# Reading a nanobody's interface with a cupin barrel protein

The surface this nanobody covers is a patch of strands and neighbouring loops, with a mixture of aromatic, aliphatic and charged side chains. It belongs to a Cupin 2 conserved barrel domain protein from Burkholderiaceae, possibly a single domain of the full protein.

Target sequence: MADLTAIGEALGVPTTYFYSLSKPRSVPWVTRPDERRTVYYAAGITDILVSPNMRSRFSILESHLAPGASSGERSVDDSDEQGGFVLEGELTIWIDGDDTPVTLGPNDAFQLPAHQRFRYANLGDTLTRVIWVFT

Starting nanobody sequence: QVQLQESGGGLVQAGGSLRLSCAASGTIRRIIAMGWYRQAPGKEREFVATINRHGDTEYADSVKGRFTISRDNAKNTVYLQMNSLKPEDTAVYYCAVWWMFSDDPDYWGQGTQVTVSS

The predicted pose of the binder on its target:
């Protein structure tokens, strides 16, 4: 069935986010642009699965943040180490316990250890695009 | 991976209340939603409630107005407050977790029994 959102709603799965349709992968370790899956959230954030899956030891997303979009008030304790690379726009990061944020621009990168609590936002007035890696 | 710890089930009289909890740990940033399903003896497992990472909720029609799902982000724990319980709510309740980009739940709890006597 090609309409996964409609199937999800009929089966009682979450409807507060949804996935794009995408072309099936022909090579399991490769993801072409038209094979990428995208999730849309109400909060003005879009995550694009750039790596082939979310189940390997690391995964790669491209995250898009509309102006003013944010991760919310605080992150939970997470066992993943994560990092990122800003392709476009600005990304502001607050580390839990530190009121002074750091703002990253194009070509800036960050890396956060496992269990680091933080939050992030696009405080700018243009789209922010970030490559985001979880491990 | 994700580890789930459920609690809060038990025996209750019709009209009573119970509160289930499900704590998740592990690869939390990959979780897009958590929720509850239930399975009565001889029946198919059915959706009960879900809450996404942004706090938006959805309920099965059979429980709307009686059940409330909520999340404590600091503990990565979801709760199901079940009020006005009916014998028809008797089931094993399972915590379910969806990872980003999954169509179906990726992890299930062990289940907790809820029994509502008349």
């Amino acid at each position: 069935m090609a309409d996964l959102t409609a199937i999800g709603e009929a089966l009682g799965v979450p409807t507060t986010y949804f996935y794009s349709l995408s072309k099936p992968r022909s090579v399991p370790w490769v993801t072409r642009p038209d094979e990428r899956r995208t999730v849309y959230y109400a909060a003005g954030i879009t995550d694009i699965l750039v790596s082939p899956n979310m189940r390997s030891r690391f995964s790669i997303l491209e995250s898009h943040l509309a102006p003013g979009a944010s991760s919310g008030e605080r992150s939970v304790d997470d066992s993943d180490e994560q990092g990122g690379f800003v392709l476009e726009g600005e990304l502001t990061i607050w580390i839990d316990g530190d009121d002074t944020p750091v703002t990253l621009g194009p070509n800036d990168a960050f890396q956060l250890p496992a269990h680091q609590r933080f939050r992030y936002a696009n405080l700018g007035d243009t789209l922010t695009r970030v490559i985001w890696v979880f491990t | 991976q994700v580890q789930l710890q459920e609690s809060g089930g038990g025996l209750v009289q019709a009209g009573g209340s119970l509160r289930l909890s499900c704590a998740a740990s592990g690869t939390i940033r990959r979780i897009i939603a958590m929720g509850w399903y239930r399975q009565a003896p001889g029946k198919e497992r059915e959706f009960v409630a879900t809450i996404n990472r942004h706090g938006d909720t959805e309920y099965a029609d059979s429980v709307k107005g009686r059940f409330t799902i909520s999340r404590d982000n600091a503990k990565n724990t979801v709760y199901l407050q079940m009020n006005s319980l009916k014998p028809e709510d008797t089931a094993v309740y399972y915590c379910a977790v969806w990872w980003m980009f999954s169509d179906d739940p990726d992890y299930w709890g062990q289940g907790t029994q809820v029994t509502v006597s008349s």

Every structure and every effect on binding here comes from a computer prediction, and none is measured. Residues are numbered sequentially along each chain, with no antibody numbering scheme. Mutations are always in the nanobody, and each mutant is built on and compared with the reference, the best design so far.

## 1. F101->G

Problem: What happens when F101->G removes a side chain from CDR3?

Solution: Predicted binding is weaker. In the starting design, F101 lies against target Y19, R37, T38, V39, L49, M54 and L61, while its backbone hydrogen-bonds to Y19 and R37. The mutant has no reliable pose. Glycine probably leaves this largely hydrophobic pocket empty and loosens the loop.

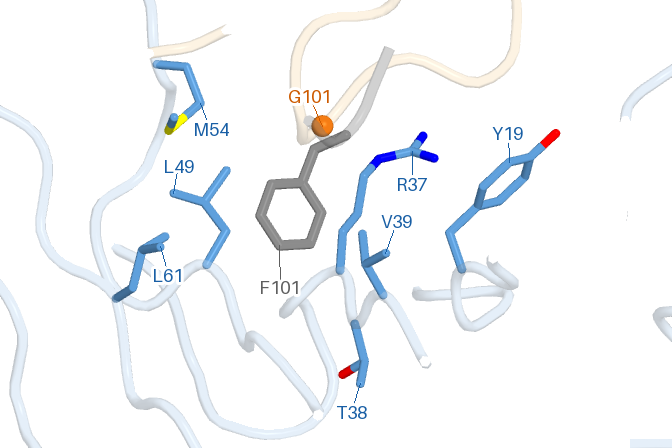
F101->G is shown with target residues including Y19, R37, V39 and L49, with the old side chain in gray, the new residue in orange and the target's residues in blue. The close-ups each come from a single predicted structure, whose polar contacts are dashed; the text counts only contacts that most of the models share.

## 2. R53->H

Problem: How does R53->H, in CDR2, compare with the starting design?

Solution: It comes out behind in the prediction. The nanobody's R53 rests against target Y41, and with histidine the complex cannot be placed with confidence. Histidine is shorter and mostly neutral, so reach or charge may matter, though this contact alone cannot tell us which.

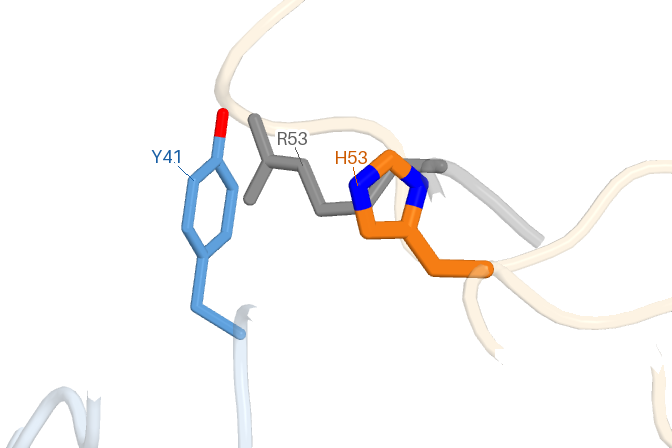
R53->H is shown beside target Y41.

## 3. S102->L/D103->F

Problem: What follows from making CDR3 more hydrophobic with S102->L/D103->F?

Solution: Predicted affinity decreases sharply. In the reference, the backbone of S102 hydrogen-bonds to target Y19, and D103 forms a salt bridge with target R37. The mutant's pose is uncertain. Phenylalanine cannot supply that salt bridge, a plausible cost, but the leucine may also contribute.

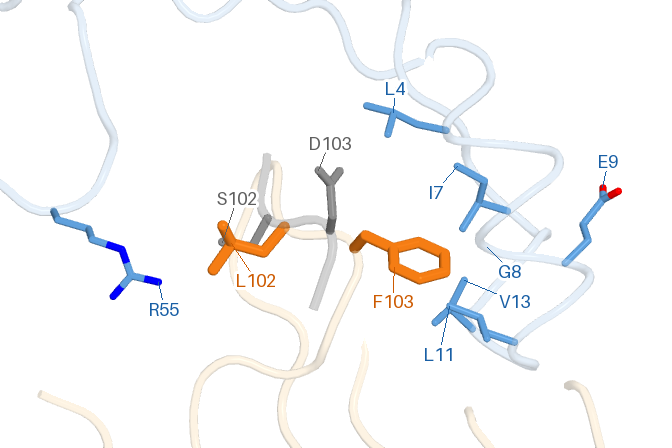
S102->L/D103->F is overlaid on the reference pose, near target L4, I7, L11, V13 and R55.

## 4. R30->I/R53->Q

Problem: What is the effect of replacing arginines in CDR1 and CDR2 with R30->I/R53->Q?

Solution: The modelled interaction gets much weaker. R30 normally hydrogen-bonds to the backbone of target M54 and S56, leans on M54 and pairs with target D80, while R53 touches target Y41. No dependable pose emerges for the mutant. Isoleucine offers neither charge nor side-chain hydrogen bonds, and glutamine is uncharged, so either mutation could be responsible.

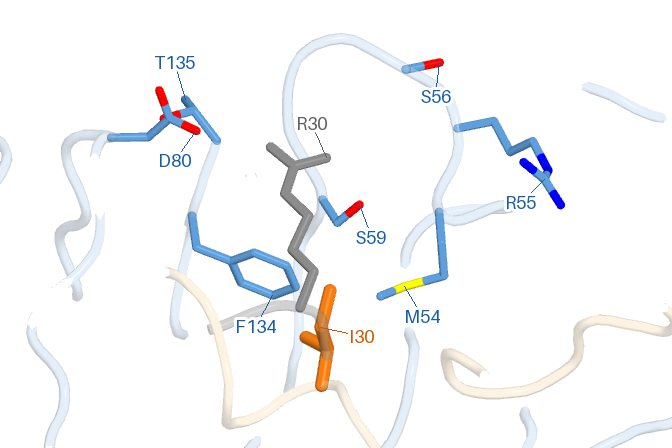
R30->I is shown with target M54, S56, D80 and F134.

## 5. H54->L

Problem: What does H54->L do in CDR2?

Solution: Predicted binding is stronger, and this mutant becomes the reference. The histidine touches target Y41, whereas leucine also reaches target I45 and S71. A nonpolar side chain plausibly fits better beside the tyrosine ring and the isoleucine. Other nanobody residues gain contacts too: N52 settles against target Y41, R53 forms a salt bridge with target D47, and R30 forms one with target D78.

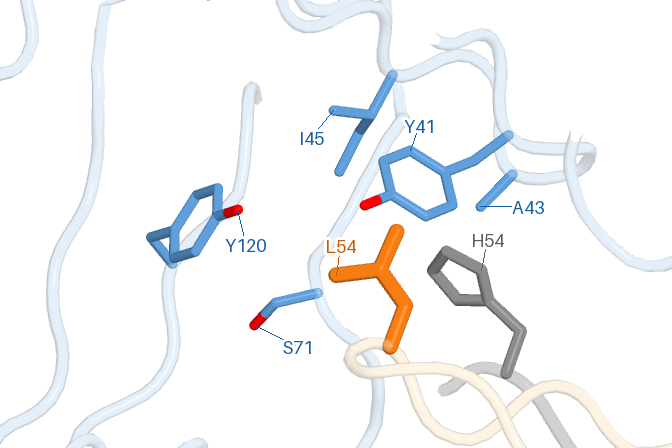
H54->L is shown with target Y41, I45 and S71.

## 6. R53->F/F101->Q

Problem: With R53->F/F101->Q, CDR2 gains an aromatic ring and CDR3 gives one up. What is the result?

Solution: The predicted effect is strongly negative. In the new reference, R53 hydrogen-bonds to target Y41 and Y120 and pairs with target D47, none of which a phenylalanine side chain can do. Glutamine, meanwhile, brings a polar amide to the position that fills the pocket around target V39, L49 and L61. Both seem poor matches, but the mutant has no trustworthy pose and their effects cannot be separated.

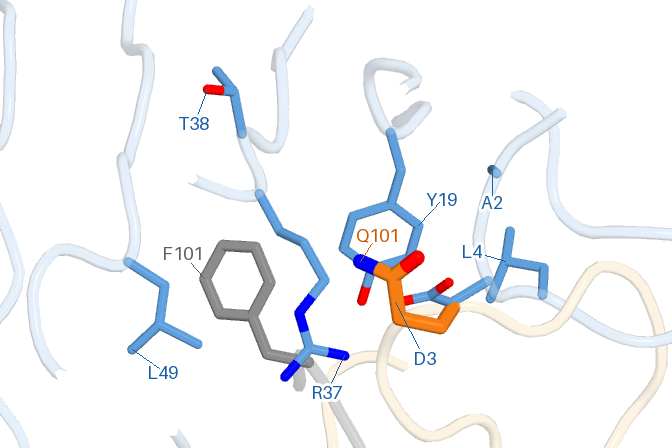
F101->Q is overlaid on the reference pose, near target Y19, R37, T38 and L49.

## 7. R30->L/F101->L

Problem: How does R30->L/F101->L, a leucine in each of CDR1 and CDR3, fare?

Solution: It comes out far behind in the prediction, without a well-defined pose. Leucine at 30 cannot keep the arginine's salt bridges to target D78 and D80. Leucine at 101 stays hydrophobic but is smaller than phenylalanine and lacks its flat face. Because both change together, we cannot say whether the pocket would accept leucine on its own.

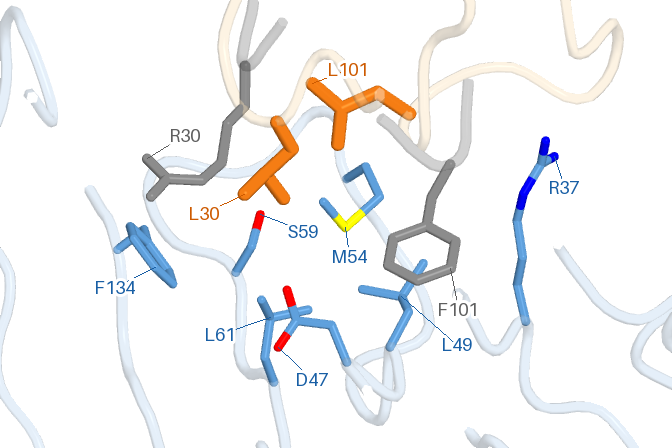
R30->L/F101->L is shown with target R37, L49, M54, L61 and F134.

## 8. D103->G

Problem: What does D103->G do by itself in CDR3?

Solution: Predicted affinity decreases greatly. The mutation removes the carboxylate that pairs with target R37, and the nanobody's placement becomes uncertain. This single mutation supports a role for the salt bridge, although the flexibility of glycine could also unsettle the loop that carries F101.

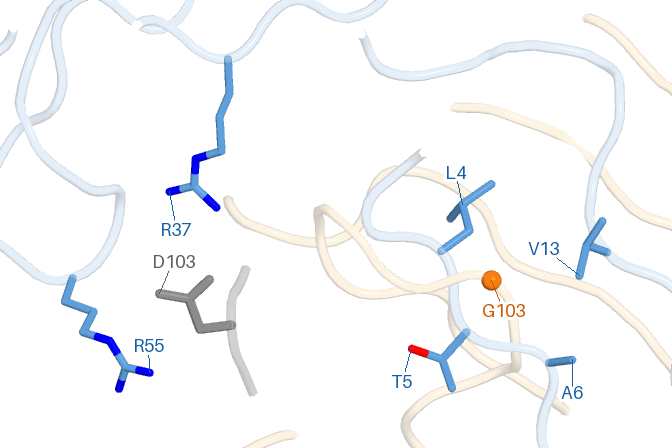
D103->G is overlaid on the reference pose, near target L4, V13, R37 and R55.

## 9. M34->R/D104->E

Problem: What comes of M34->R/D104->E, which adds a charge in CDR1 and lengthens an acidic side chain in CDR3?

Solution: The modelled interaction gets much stronger, and both mutations pass into the new reference. Neither original residue touches the target consistently. R34 now forms a salt bridge with target D77, while E104 still has no stable contact.

The pose also shifts. The nanobody's R53 gains a salt bridge with target D78 and a backbone-to-backbone hydrogen bond with D77, and its E58 meets target P14. An unfavorable approach between nanobody D72 and target D77 disappears, as does the packing of nanobody Y37 on target G12 and nanobody N52 on target T16. Better charge pairing with the acidic loop is a likely explanation, but neither mutation is tested alone.

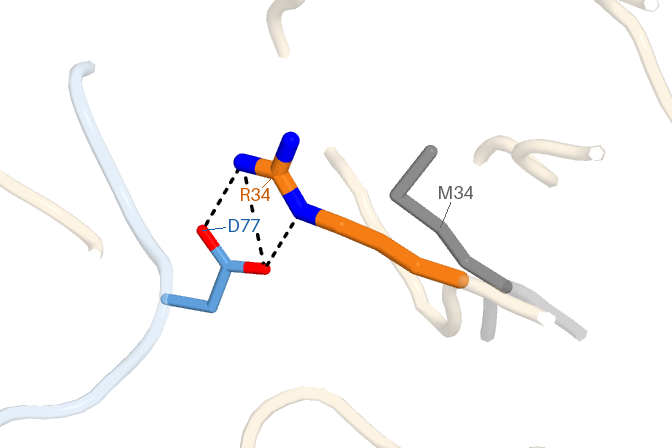
M34->R is shown with target D77.

## 10. D103->G

Problem: What does D103->G do in this new reference?

Solution: Predicted binding is again much weaker. D103 still pairs with target R37 in the shifted pose, and the glycine mutant cannot be positioned reliably. The added contacts with the acidic loop apparently do not make up for its loss.

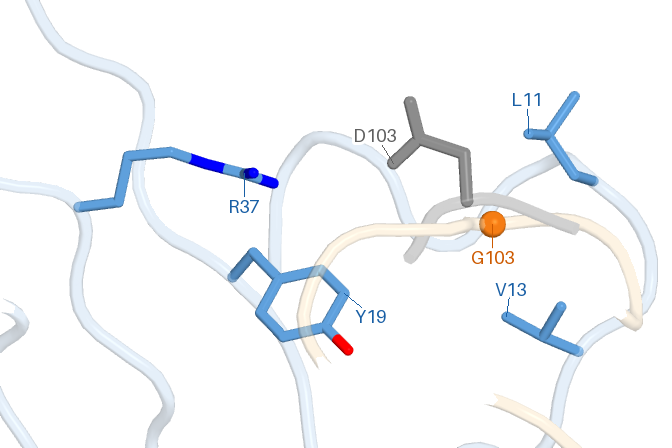
D103->G is overlaid on the reference pose, near target L11, V13, Y19 and R37.

## 11. R53->I/L54->F

Problem: How does CDR2 respond to R53->I/L54->F?

Solution: Predicted affinity decreases by a wide margin. Isoleucine keeps the contact with target Y41 but loses the salt bridges to target D47 and D78 and the backbone bond to D77. Phenylalanine touches target Y41 and S71, as leucine does in this reference, and adds I45. Elsewhere, nanobody R34 loses its salt bridge to target D77, and nanobody E58 its bond to the target T15 backbone. The extra packing seems not to repay the lost polar contacts, though phenylalanine alone remains untested.

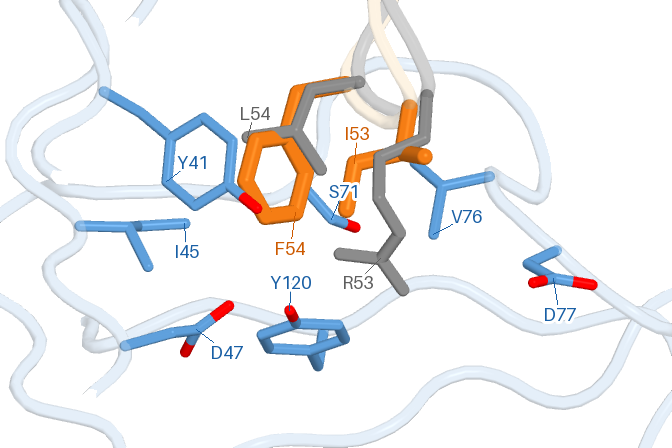
R53->I/L54->F is shown with target Y41, I45, D47, S71 and D77.

## 12. I32->Y/D103->G

Problem: What happens when CDR1 and CDR3 change together in I32->Y/D103->G?

Solution: The predicted effect is negative. Tyrosine keeps the isoleucine's contacts with target Y17 and Y41, extends to target T16 and V39, and hydrogen-bonds to the backbone of target T16 and Y40. G103 only grazes target Y19, with no salt bridge to R37. Nanobody R34 and R53 also lose their bonds to target D77.

The setback is smaller than with D103->G alone on the same reference, which suggests that the tyrosine partly compensates. Whether it would help with D103 intact is unknown.

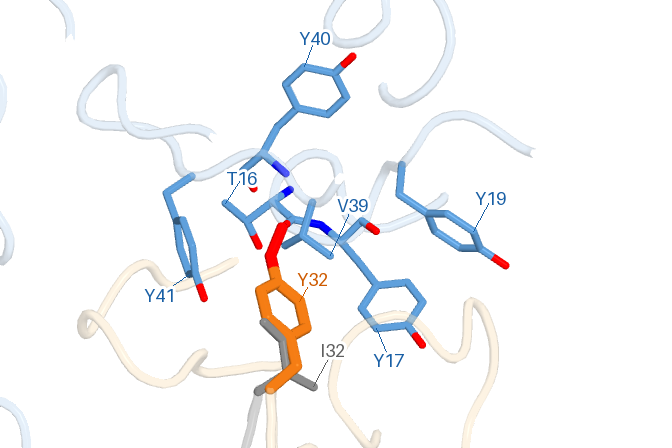
I32->Y is shown with target T16, Y17, V39, Y40 and Y41.

## 13. R30->S

Problem: What does the shorter polar side chain of R30->S do in CDR1?

Solution: The modelled interaction gets much weaker. In the current reference, R30 hydrogen-bonds to the backbone of target M54, S56, R57 and T135 and lies against target M54 and F134. Serine keeps the backbone bond to target D80 and adds a side-chain bond to it, but loses the rest. Arginine's length and its ability to donate hydrogen bonds appear to matter, consistent with the earlier isoleucine and leucine mutants.

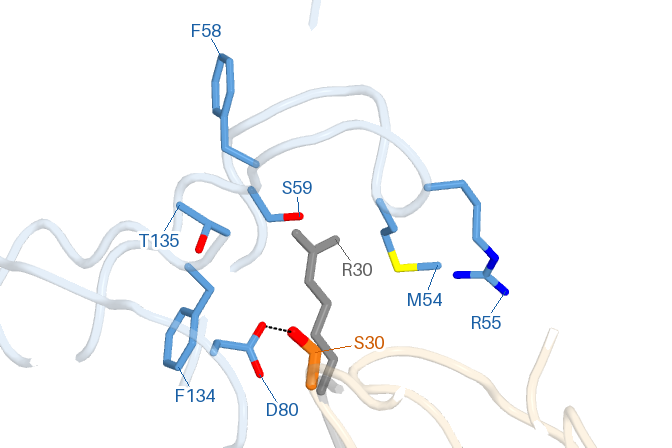
R30->S is shown with target M54, D80, F134 and T135.

## 14. E58->Y

Problem: What is the effect of exchanging an acid for an aromatic residue in CDR2 with E58->Y?

Solution: The mutant comes out well behind in the prediction. Tyrosine still sits against target P14 and T15 and hydrogen-bonds to T15, but loses the glutamate's bond to the T15 backbone. Farther away, nanobody R34 and R53 lose bonds to target D77, and nanobody R30 leaves target F134, while new contacts appear with target T16, A42 and S79. The local change hardly explains so large an effect, so the ring may be disturbing the overall pose.

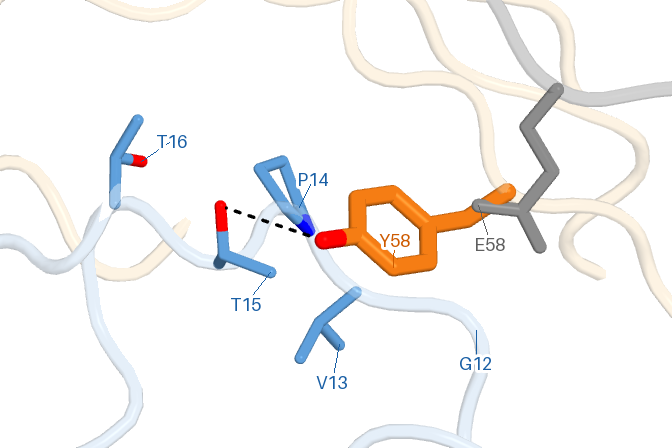
E58->Y is shown with target P14, T15 and T16.

## 15. M100->L

Problem: How does the hydrophobic exchange M100->L fare in CDR3?

Solution: Predicted binding is essentially unchanged, and the reference keeps its methionine. Leucine retains the contact with target M54 and adds target V39, while nanobody R30 stops packing against M54. These similarly sized side chains seem to serve about equally well.

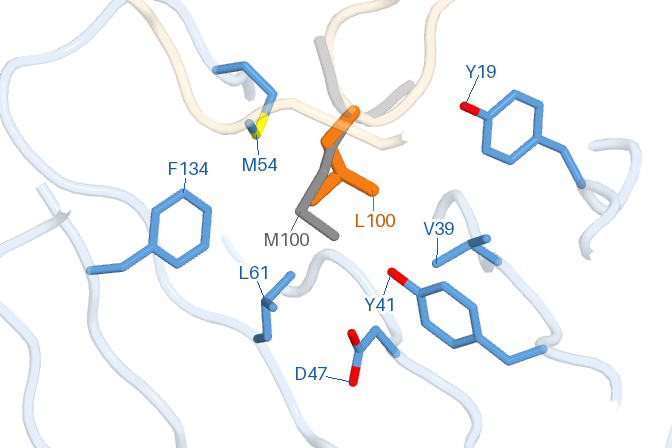
M100->L is shown with target V39, M54 and neighbouring residues.

## What this target wants from a binder

The best design is mutant 9, which carries M34->R/H54->L/D104->E. Its predicted binding is much stronger than that of the starting nanobody, and its interface is modelled with confidence.

Final nanobody sequence: QVQLQESGGGLVQAGGSLRLSCAASGTIRRIIARGWYRQAPGKEREFVATINRLGDTEYADSVKGRFTISRDNAKNTVYLQMNSLKPEDTAVYYCAVWWMFSDEPDYWGQGTQVTVSS

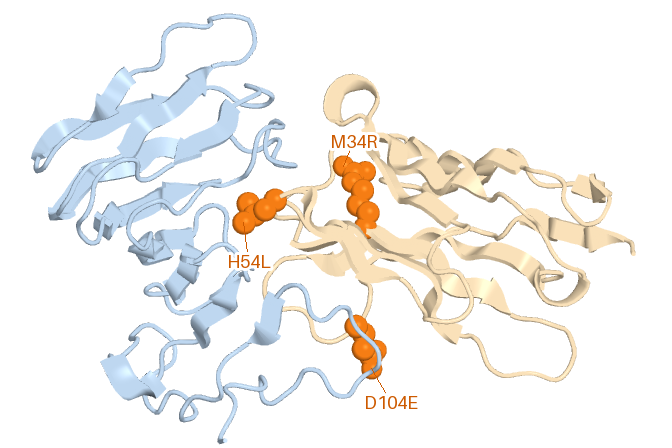
The whole final complex is shown with the target in pale blue, the nanobody in pale orange and the side chains that differ from the start as orange spheres.

In CDR3, the predictions favor a large hydrophobic side chain, F101, in the pocket formed by target Y19, R37, V39, L49 and M54, with an acidic D103 to pair with target R37. Position 100 accepts methionine or leucine.

In CDR1 and CDR2, they favor arginine at 30 to reach the target backbone around M54 to R57 and T135, and at 53 to meet target Y41, D47 and D78. R34 complements target D77, although its predicted benefit is seen only together with E104. Position 54 does better with leucine than histidine beside target Y41, and position 58 does better with glutamate than tyrosine at target T15.

The predictions argue against shortening or neutralizing R30 and R53, emptying the F101 pocket, or removing the charge of D103. They also warn against trading salt bridges and hydrogen bonds to the target backbone for extra hydrophobic bulk.